The binder covers a two-sided surface of bacterial arsenate reductase. One side is a set of loops rich in arginine and lysine, and the other is a helical stretch where a small nonpolar patch lies beside acidic side chains.

Target sequence: MTAEPVIIWHNPRCSKSRGALKILEERGVPHEVRLYLENPPSVAEIEDVMAKLGITDPRQMMRKKEPEYRELGLQDADRAQLIRAMAEHPRLIERPILIREDRAIIARPPELAEDFLAA

Starting antibody Fv: VH: QVQLVQSGAEVKKPGASVKVSCKASGYTFTSHFINWVRQAPGQGLEWMGWIYPRSGITNYAQKVQGRVTMTADTSTSTAYMDLRSLRSDDTAVYYCARGYNDDGIYYYGFMDVWGQGTTVTVSS VL: DIVMTQTPLSLSVTPGQPASISCKSSQSLLDGDDPIELYWYLQKPGQPPQLLIYEVSNRFSGVPDRFSGSGSGTDFTLKISRVEAEDVGIYYCMQGLETPLTFGQGTKVEIK

This is the structural model for those sequences.
């Protein structure tokens, strides 16, 4: 493997996040774990990940059933407000996110990590 | 109108193979998983596996691992389930079912659209 | 593999009366703060299964409000407040937490 390490935005309490990490470990893929709930991404990092995911609507990477989503009125928020909300309230971010070079995916189900690694 | 239309009934002898087709319409075929579920006569539902048509990635139930191949032809929007080395206990109705997709997030068990079923009878 | 156990396996109900179906999983379906992947399907006579309830308690589109789901952990219940003739069929619970996806044995509901 001569590629950059895979960065995983990881929540250890989430089975999908653990499943994706297990795939990286079992495949021997160089990787770095980002505990994004403890070390939240910046607005700039979220915009970068959106580009790598190939999305323009921040809701496509958000946990819309999270109580904070409703409490902050995010169903009516604009793009900038949604991105800022994720940076300030990282529980709003869907996980896991696998990032390598210019690509990213949300690995739900975790087996999508296999697809990501094969590209 | 989202639809999954399956191929017709098959009668096979033990040791043969069967290939069931599942043609999708009314949605973007590559955007959703296709599950295969079977039901033996008078029995419950048994999940066999799924395929992600965009990439061809599959996950098979251990019970059928080694005998099943699931494929997808994106040019015809058709999924296939090929079951080899048939035994009498493979006699069942075989269903394809679409997995739900919420903006690129897939749910294993959220099967919102089902094919009509394909009866496969294995008898000597 | 997660084993899903339904009780009763058969239920005969007078029209307009309530019905209740229990589903127990061999291990907890809790998954941190993700929704619990517990589903209910109905298979009417001669038809493929159809989705009834997702994530324990959410009715799928077009499902009447006489159907309700509840539970957490290992114990789940489907209730029909007033059974109608069109509710006849076999009800299956199913877990989506991990592969293989597994169904309960089914509960056949009939009108007496």
């Amino acid at each position: 493997m001569t590629a950059e390490p895979v960065i995983i935005w990881h929540n250890p309490r989430c089975s999908k996040s653990r499943g994706a990490l297990k795939i990286l470990e079992e495949r021997g893929v160089p990787h770095e774990v980002r505990l994004y709930l403890e070390n939240p991404p910046s607005v700039a990092e979220i915009e970068d990940v959106m580009a790598k995911l190939g999305i323009t609507d921040p809701r496509q990477m958000m946990r819309k059933k999270e109580p904070e989503y409703r409490e902050l009125g995010l169903q009516d928020a604009d793009r900038a407000q949604l991105i800022r909300a994720m940076a300030e309230h990282p529980r709003l971010i869907e996980r896991p996110i696998l990032i390598r070079e210019d690509r990213a995916i949300i690995a739900r189900p975790p087996e999508l990590a296999e697809d990501f690694l094969a590209a | 109108q989202v639809q999954l239309v399956q191929s017709g009934a098959e009668v096979k002898k033990p040791g043969a193979s069967v290939k069931v087709s599942c043609k999708a319409s009314g949605y973007t075929f590559t955007s959703h998983f296709i599950n295969w579920v079977r039901q033996a006569p008078g029995q419950g539902l048994e999940w066999m596996g799924w395929i992600y048509p965009r990439s061809g990635i599959t996950n098979y139930a251990q019970k059928v691992q080694g005998r099943v191949t699931m494929t997808a032809d994106t040019s015809t929007s058709t999924a296939y389930m090929d079951l080899r080395s048939l035994r009498s206990d493979d006699t069942a109705v075989y269903y394809c079912a679409r997995g739900y997709n919420d903006d690129g997030i897939y749910y294993y068990g959220f099967m919102d659209v089902w094919g009509q079923g394909t009866t496969v009878t294995v008898s000597s | 593999d997660i084993v899903m156990t339904q009780t009763p396996l058969s239920l005969s109900v007078t029209p307009g009366q309530p019905a209740s179906i229990s589903c127990k999983s061999s291990q907890s379906l809790l998954d941190g703060d993700d929704p619990i992947e517990l589903y209910w399907y109905l298979q009417k006579p001669g038809q493929p299964p159809q989705l009834l309830i997702y994530e324990v308690s959410n009715r799928f589109s077009g499902v009447p409000d006489r159907f309700s789901g509840s539970g957490s952990g290992t114990d789940f219940t489907l209730k029909i407040s007033r059974v109608e003739a069109e509710d006849v069929g076999i009800y299956y619970c199913m877990q989506g937490l991990e592969t293989p996806l597994t169904f309960g044995q089914g509960t056949k509901v009939e009108i007496k």

All structures and binding outcomes here are computed predictions, with nothing measured in a laboratory. Residues are numbered sequentially along each chain, without an antibody numbering scheme. Each variant is made from the current lead, initially the starting design, and compared with it.

## Variant 1

Is heavy-chain S55Y with light-chain D33P a predicted gain, loss, or wash? A large loss.

Heavy-chain S55, in CDR-H2, rests against target D115. Light-chain D33, in CDR-L1, forms salt bridges with target R63 and R95, and its backbone hydrogen-bonds to R63. The variant cannot be placed reliably on the target. Proline removes the charge and constrains the backbone, while tyrosine adds bulk, so either could be responsible.

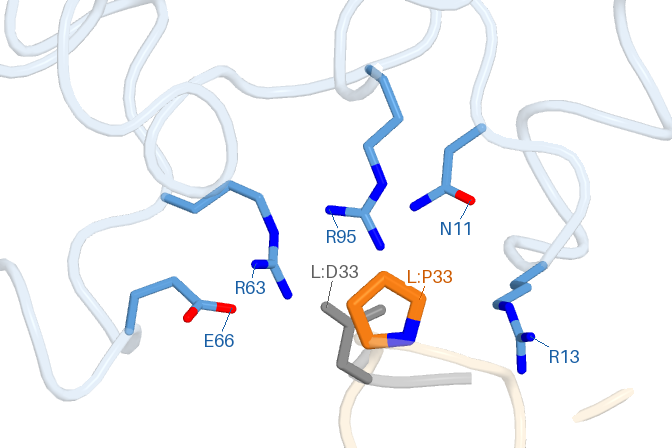
Light-chain D33P, with the old side chain in gray, the new one in orange, and target residues including R63, E66 and R95 in blue. Here and below, any dashes link polar atoms that lie close in one sampled model; the discussion ignores those that don't recur across predictions.

## Variant 2

What is the predicted consequence of heavy-chain Y106T with light-chain E55Q for target engagement? Probably stronger engagement, and this variant becomes the current lead.

In CDR-H3, heavy-chain T106 gives up tyrosine's contacts with target P109 and L112, but keeps the backbone hydrogen bond with target R108 and adds a bond to that backbone, presumably through its hydroxyl. Light-chain Q55, in CDR-L2, loses the salt bridge to target K65. Elsewhere, heavy-chain R54 pairs with target D115, while heavy-chain N59 releases target E111. These mixed changes do not single out a cause.

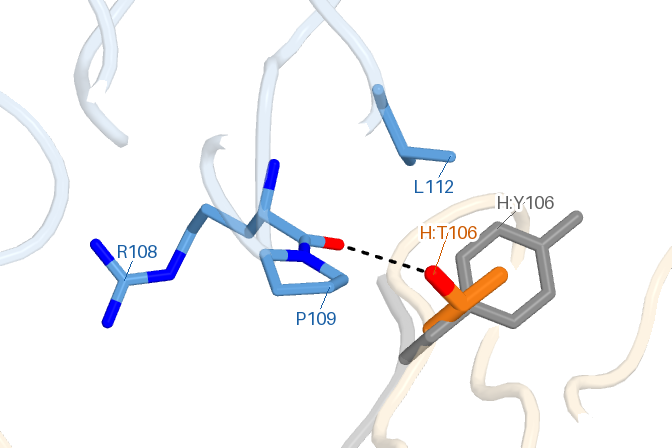
Heavy-chain Y106T beside target R108, P109 and L112.

## Variant 3

Is heavy-chain Y108V with light-chain Q55E expected to increase affinity? No, little change is expected, and the current lead stays.

Valine at heavy-chain 108, in CDR-H3, meets target P109 as tyrosine does, and light-chain E55 restores the salt bridge to target K65. Among other shifts, heavy-chain R54 loses target D115, and heavy-chain T106 loses its backbone bond with target R108. Gains and losses may cancel.

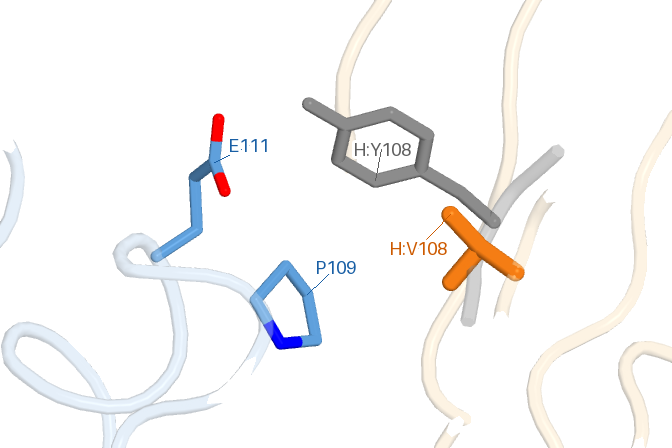
Heavy-chain Y108V beside target P109 and E111.

## Variant 4

Is predicted binding preserved, improved, or reduced following heavy-chain Y52W/S55R/I105L? Greatly reduced, so the mutations are dropped.

In the current lead, heavy-chain Y52 of CDR-H2 lies against target L112, heavy-chain S55 hydrogen-bonds to target D115, and heavy-chain I105 of CDR-H3 touches target E94 and R108. No dependable arrangement emerges for the variant. Arginine may be too long for the serine's site despite the nearby acid, but its effect is not isolated.

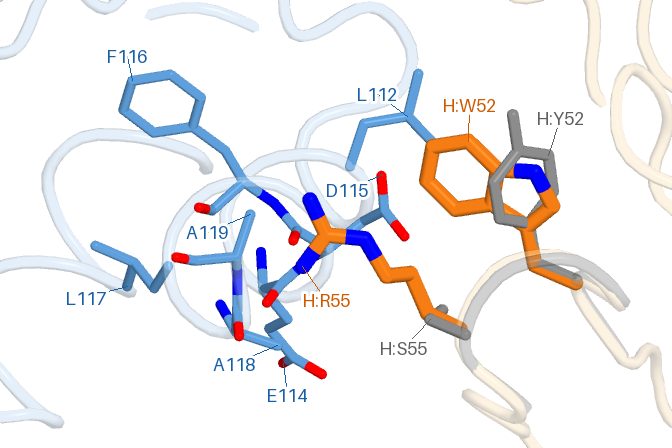
Heavy-chain Y52W/S55R near target L112, E114 and D115, with the variant laid onto the earlier design's pose.

## Variant 5

Does heavy-chain Y108N with light-chain D33R come out as a gain, loss, or wash? A large predicted loss.

Asparagine puts a polar group where heavy-chain Y108 covers nonpolar target P109. Light-chain D33 sits near target E66, which might seem to invite a positive charge, but its backbone partner is target R63. Repulsion from that arginine is plausible, though the modelled complex is too uncertain to show new contacts.

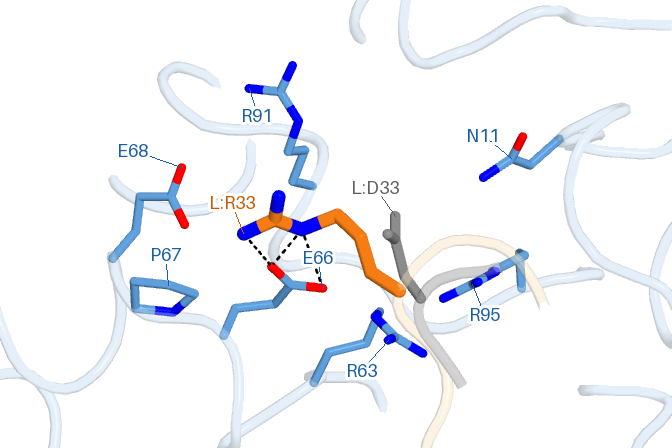
Light-chain D33R among target R63, E66, R91 and R95.

## Variant 6

What should heavy-chain R54E/S55Y with light-chain D31Q do to target engagement? Much weaker engagement is predicted.

Heavy-chain R54 and S55, in CDR-H2, both engage target D115, so glutamate could turn attraction into repulsion. Light-chain D31, in CDR-L1, hydrogen-bonds to the backbone and side chain of target S15 and forms a salt bridge with target K16, which neutral glutamine cannot do. The variant has no trustworthy binding geometry to separate these possibilities.

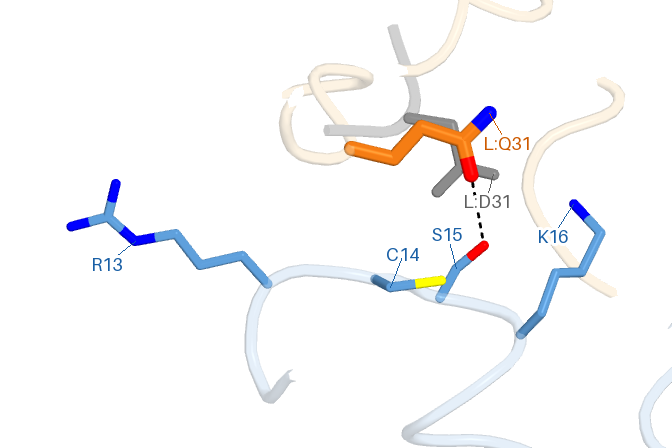
Light-chain D31Q beside target R13, C14, S15 and K16.

## Variant 7

Is heavy-chain Y52R with light-chain D31W expected to raise affinity? No, a large decrease is expected.

Arginine replaces an aromatic ring against target L112 with a charged side chain. Tryptophan replaces the small acid at target S15 and K16 with a bulky, uncharged ring. Both look chemically mismatched, although that is inferred from the old contacts because the new placement is unresolved.

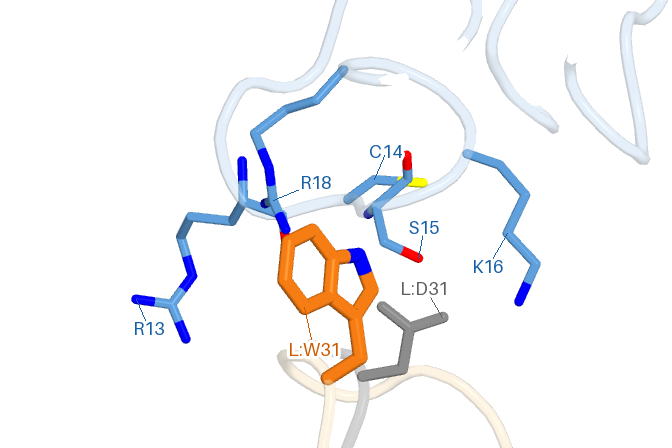
Light-chain D31W near target C14, S15 and K16, with the variant laid onto the earlier design's pose.

## Variant 8

Does light-chain D33T/L97I preserve, improve, or reduce modelled binding? It reduces it sharply.

Light-chain L97, in CDR-L3, only grazes target S15, and isoleucine is a modest change. Threonine at light-chain 33 removes a negative charge beside target R63, and the variant finds no convincing fit. Proline, arginine and threonine at this position all accompany large losses, suggesting that aspartate matters, though none is tested alone.

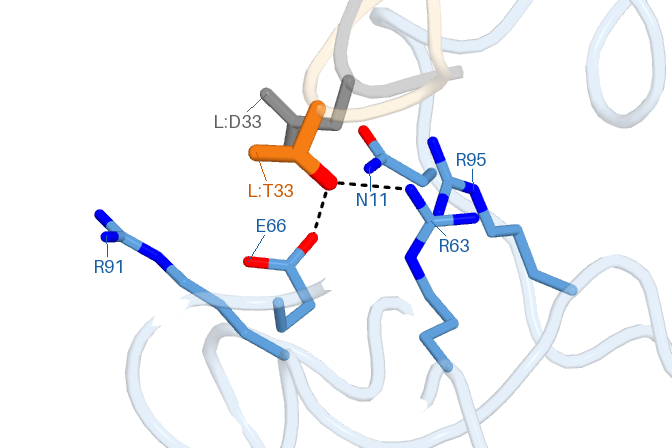
Light-chain D33T near target R63, E66 and R95.

## Variant 9

Gain, loss, or wash for heavy-chain R54K/I57S with light-chain D31E? The prediction is a large loss.

Lysine keeps the positive charge facing target D115, and glutamate keeps the negative charge facing target K16, but both alter reach. Serine removes most of the nonpolar bulk that heavy-chain I57, in CDR-H2, sets against target E111. The new contacts cannot be read reliably, but conserving charge is evidently not enough in this combination.

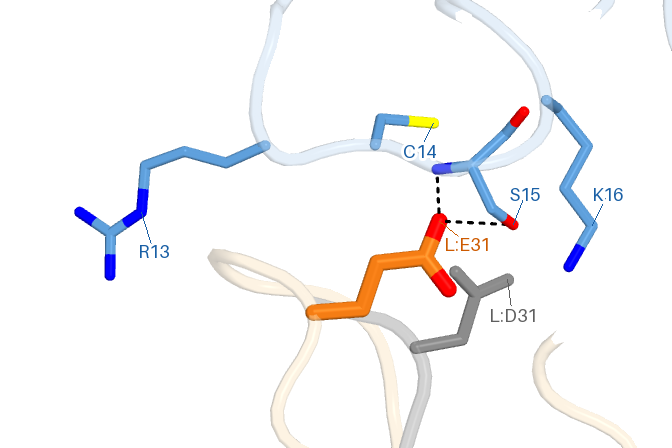
Light-chain D31E beside target C14, S15 and K16.

## Variant 10

How is heavy-chain G99D/T106Y predicted to affect engagement? It probably weakens it greatly.

Heavy-chain G99, in CDR-H3, has no lasting contact with the target, while heavy-chain T106 bonds to the backbone of target R108. The variant lacks a well-defined position on the target. Since the starting design accommodates this tyrosine, aspartate is the likelier problem, perhaps disturbing the loop where glycine needs no side-chain room.

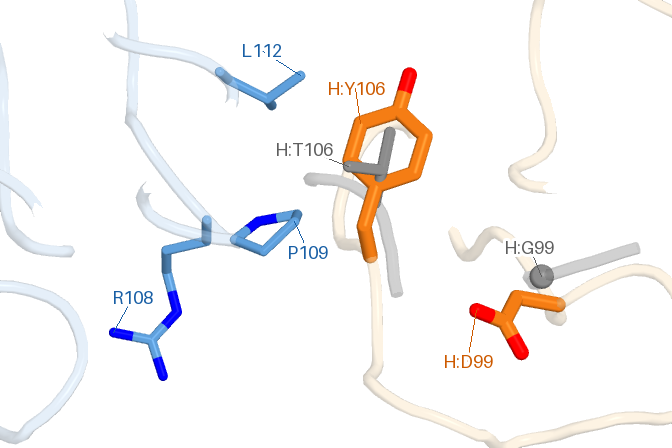
Heavy-chain G99D/T106Y with target R108, P109 and L112.

## Variant 11

Should heavy-chain Y52I/S55R increase affinity? No, a steep decrease is expected.

Isoleucine stays nonpolar but lacks the broad ring that meets target L112, and arginine replaces the compact hydrogen-bonding partner of target D115. No reliable complex results. Every variant that enlarges heavy-chain S55 has fared badly, hinting at limited room, though always alongside other mutations.

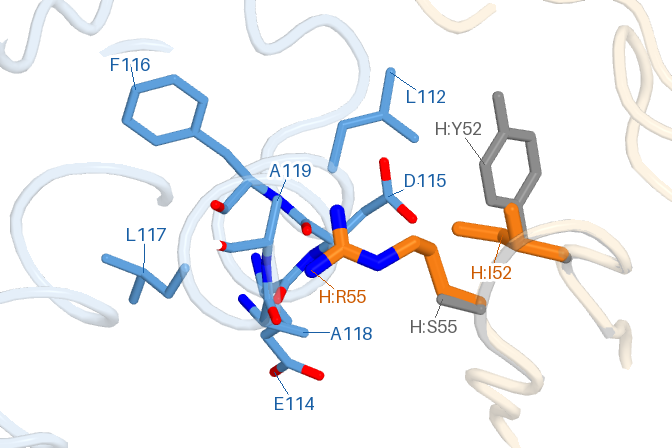
Heavy-chain Y52I/S55R near target L112, E114 and D115, with the variant laid onto the earlier design's pose.

## Variant 12

Is computed binding preserved, improved, or reduced by heavy-chain I105W with light-chain E37W? Greatly reduced.

Heavy-chain W105 lies against target R63 and K65, whereas isoleucine meets target E94 and R108. In CDR-L1, light-chain E37 only brushes target K16, and its replacement merely skims target K16 and R108. Heavy-chain T106 loses its backbone bond with target R108, and heavy-chain S55 its hydrogen bond to target D115. The added bulk appears to shift the interface at the expense of these bonds.

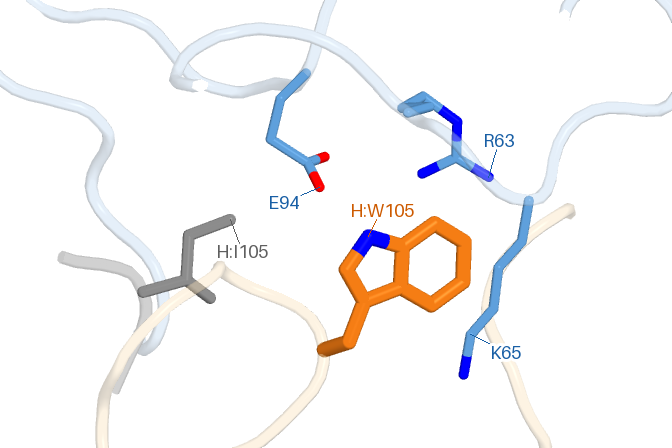
Heavy-chain I105W near target R63, K65 and E94, with the old binder laid onto the new pose.

## Variant 13

Is heavy-chain Y52W/T106Y/Y108V a gain, loss, or wash? A predicted gain, and all three mutations enter the current lead.

Heavy-chain W52 keeps the contact with target L112. Heavy-chain Y106 joins it there, giving up threonine's bonds to target R108, while heavy-chain V108 touches target P109 only lightly. Heavy-chain I57 also reaches target L112, and heavy-chain N59 regains its hydrogen bond to target E111, although heavy-chain R54 loses its salt bridge.

Fuller burial of the target's leucine may explain the gain. Each mutation has already appeared in a variant that did not improve, so the combination seems to matter.

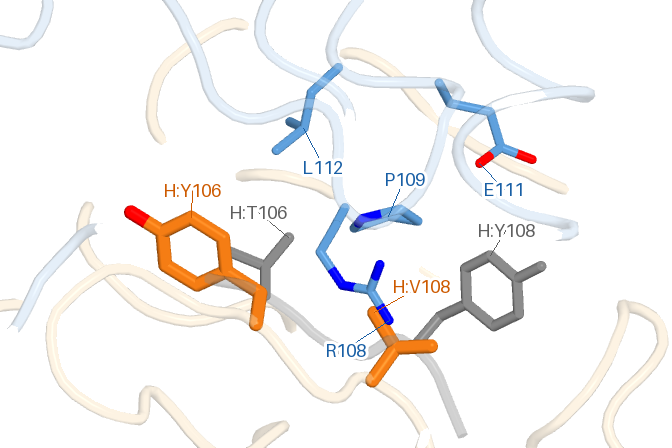
Heavy-chain T106Y/Y108V beside target R108, P109, E111 and L112.

## Variant 14

What does heavy-chain I57Q/D102E mean for predicted engagement? Probably weaker engagement, so the current lead stays.

Heavy-chain I57 touches target E111, L112 and D115, but glutamine retains only D115. In CDR-H3, heavy-chain D102E trades a faint contact with target K64 for one with K65. Light-chain Q55 gains a hydrogen bond to target K65, which may not compensate for the lost nonpolar cover over the leucine.

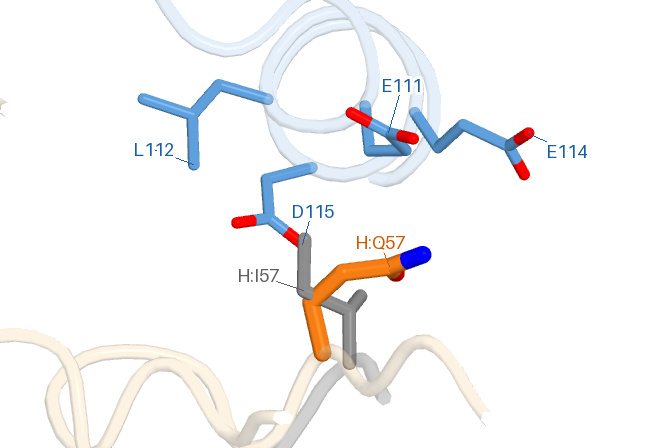
Heavy-chain I57Q beside target E111, L112 and D115.

## Variant 15

Is light-chain E37D/Q55E expected to increase affinity? Yes, an increase is expected, and this becomes the current lead.

Light-chain E55 turns a glancing contact with target K65 into close packing and a salt bridge. The shorter light-chain D37 gives up the salt bridge that glutamate makes with target K16 in the preceding lead, and heavy-chain D103 loses its bridge to target K64. The K65 pairing plausibly helps, but Q55E also appears in variant 3 without a net gain, so neither mutation earns sole credit.

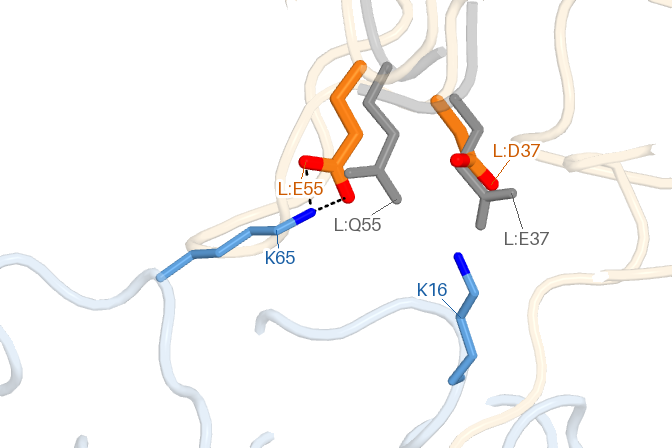
Light-chain E37D/Q55E with target K16 and K65.

## Variant 16

Is predicted binding preserved, improved, or reduced after light-chain D31E/E55Y? Greatly reduced, and neither mutation is kept.

Light-chain E31 retains the hydrogen bonds to target S15 and touches target C14, but loses the salt bridge to target K16. Light-chain Y55 still lies against target K65 without pairing with its charge. Light-chain D37 picks up target K16, while heavy-chain I57 leaves target L112. Losing the original charge pairs and some leucine cover may outweigh the new contacts.

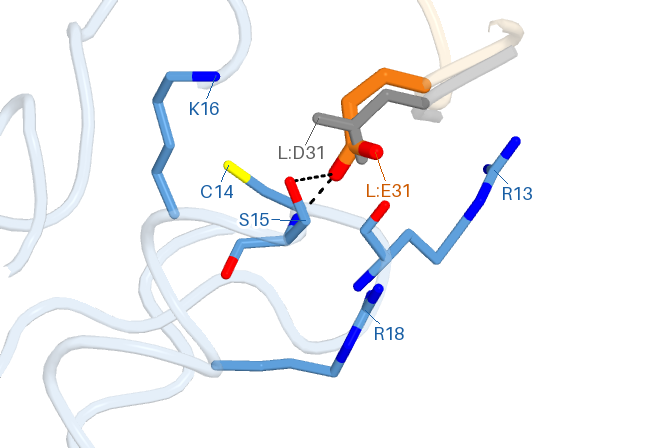
Light-chain D31E among target R13, C14, S15, K16 and R18.

## Which design comes out best?

Variant 15 does, with predicted binding far better than that of the starting design. Its net mutations are heavy-chain Y52W/Y108V and light-chain E37D, since both mutations from variant 2 have reverted.

Final sequence: VH: QVQLVQSGAEVKKPGASVKVSCKASGYTFTSHFINWVRQAPGQGLEWMGWIWPRSGITNYAQKVQGRVTMTADTSTSTAYMDLRSLRSDDTAVYYCARGYNDDGIYYVGFMDVWGQGTTVTVSS VL: DIVMTQTPLSLSVTPGQPASISCKSSQSLLDGDDPIDLYWYLQKPGQPPQLLIYEVSNRFSGVPDRFSGSGSGTDFTLKISRVEAEDVGIYYCMQGLETPLTFGQGTKVEIK

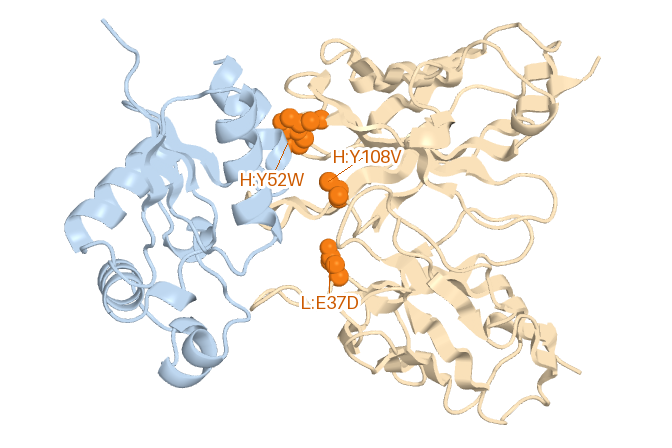
The whole final complex, with the target in pale blue, the binder in pale orange, and side chains that differ from the start as orange spheres.

## What does this target want from a binder?

The predictions favor nonpolar cover over target P109 and L112, supplied by aromatic heavy-chain F33, W52 and Y106 and aliphatic I57 and V108. Along the acidic rim, they favor hydrogen-bond donors and compact neighbors: heavy-chain N59 bonds to target E111, and heavy-chain W52 bonds to target D115 with the small heavy-chain S55 alongside.

On the basic side, they favor acidic light-chain residues: D31 at target S15 and K16, D33 at target R63, D34 at target R95 and R108, and E55 at target K65. The last appears less essential, since glutamine serves there in some leads.

They argue against replacing light-chain D31 or D33, enlarging heavy-chain S55, making heavy-chain I57 polar, charging heavy-chain G99, or putting tryptophan at both heavy-chain 105 and light-chain 37. Because every variant combines mutations, these preferences for individual positions remain inferences.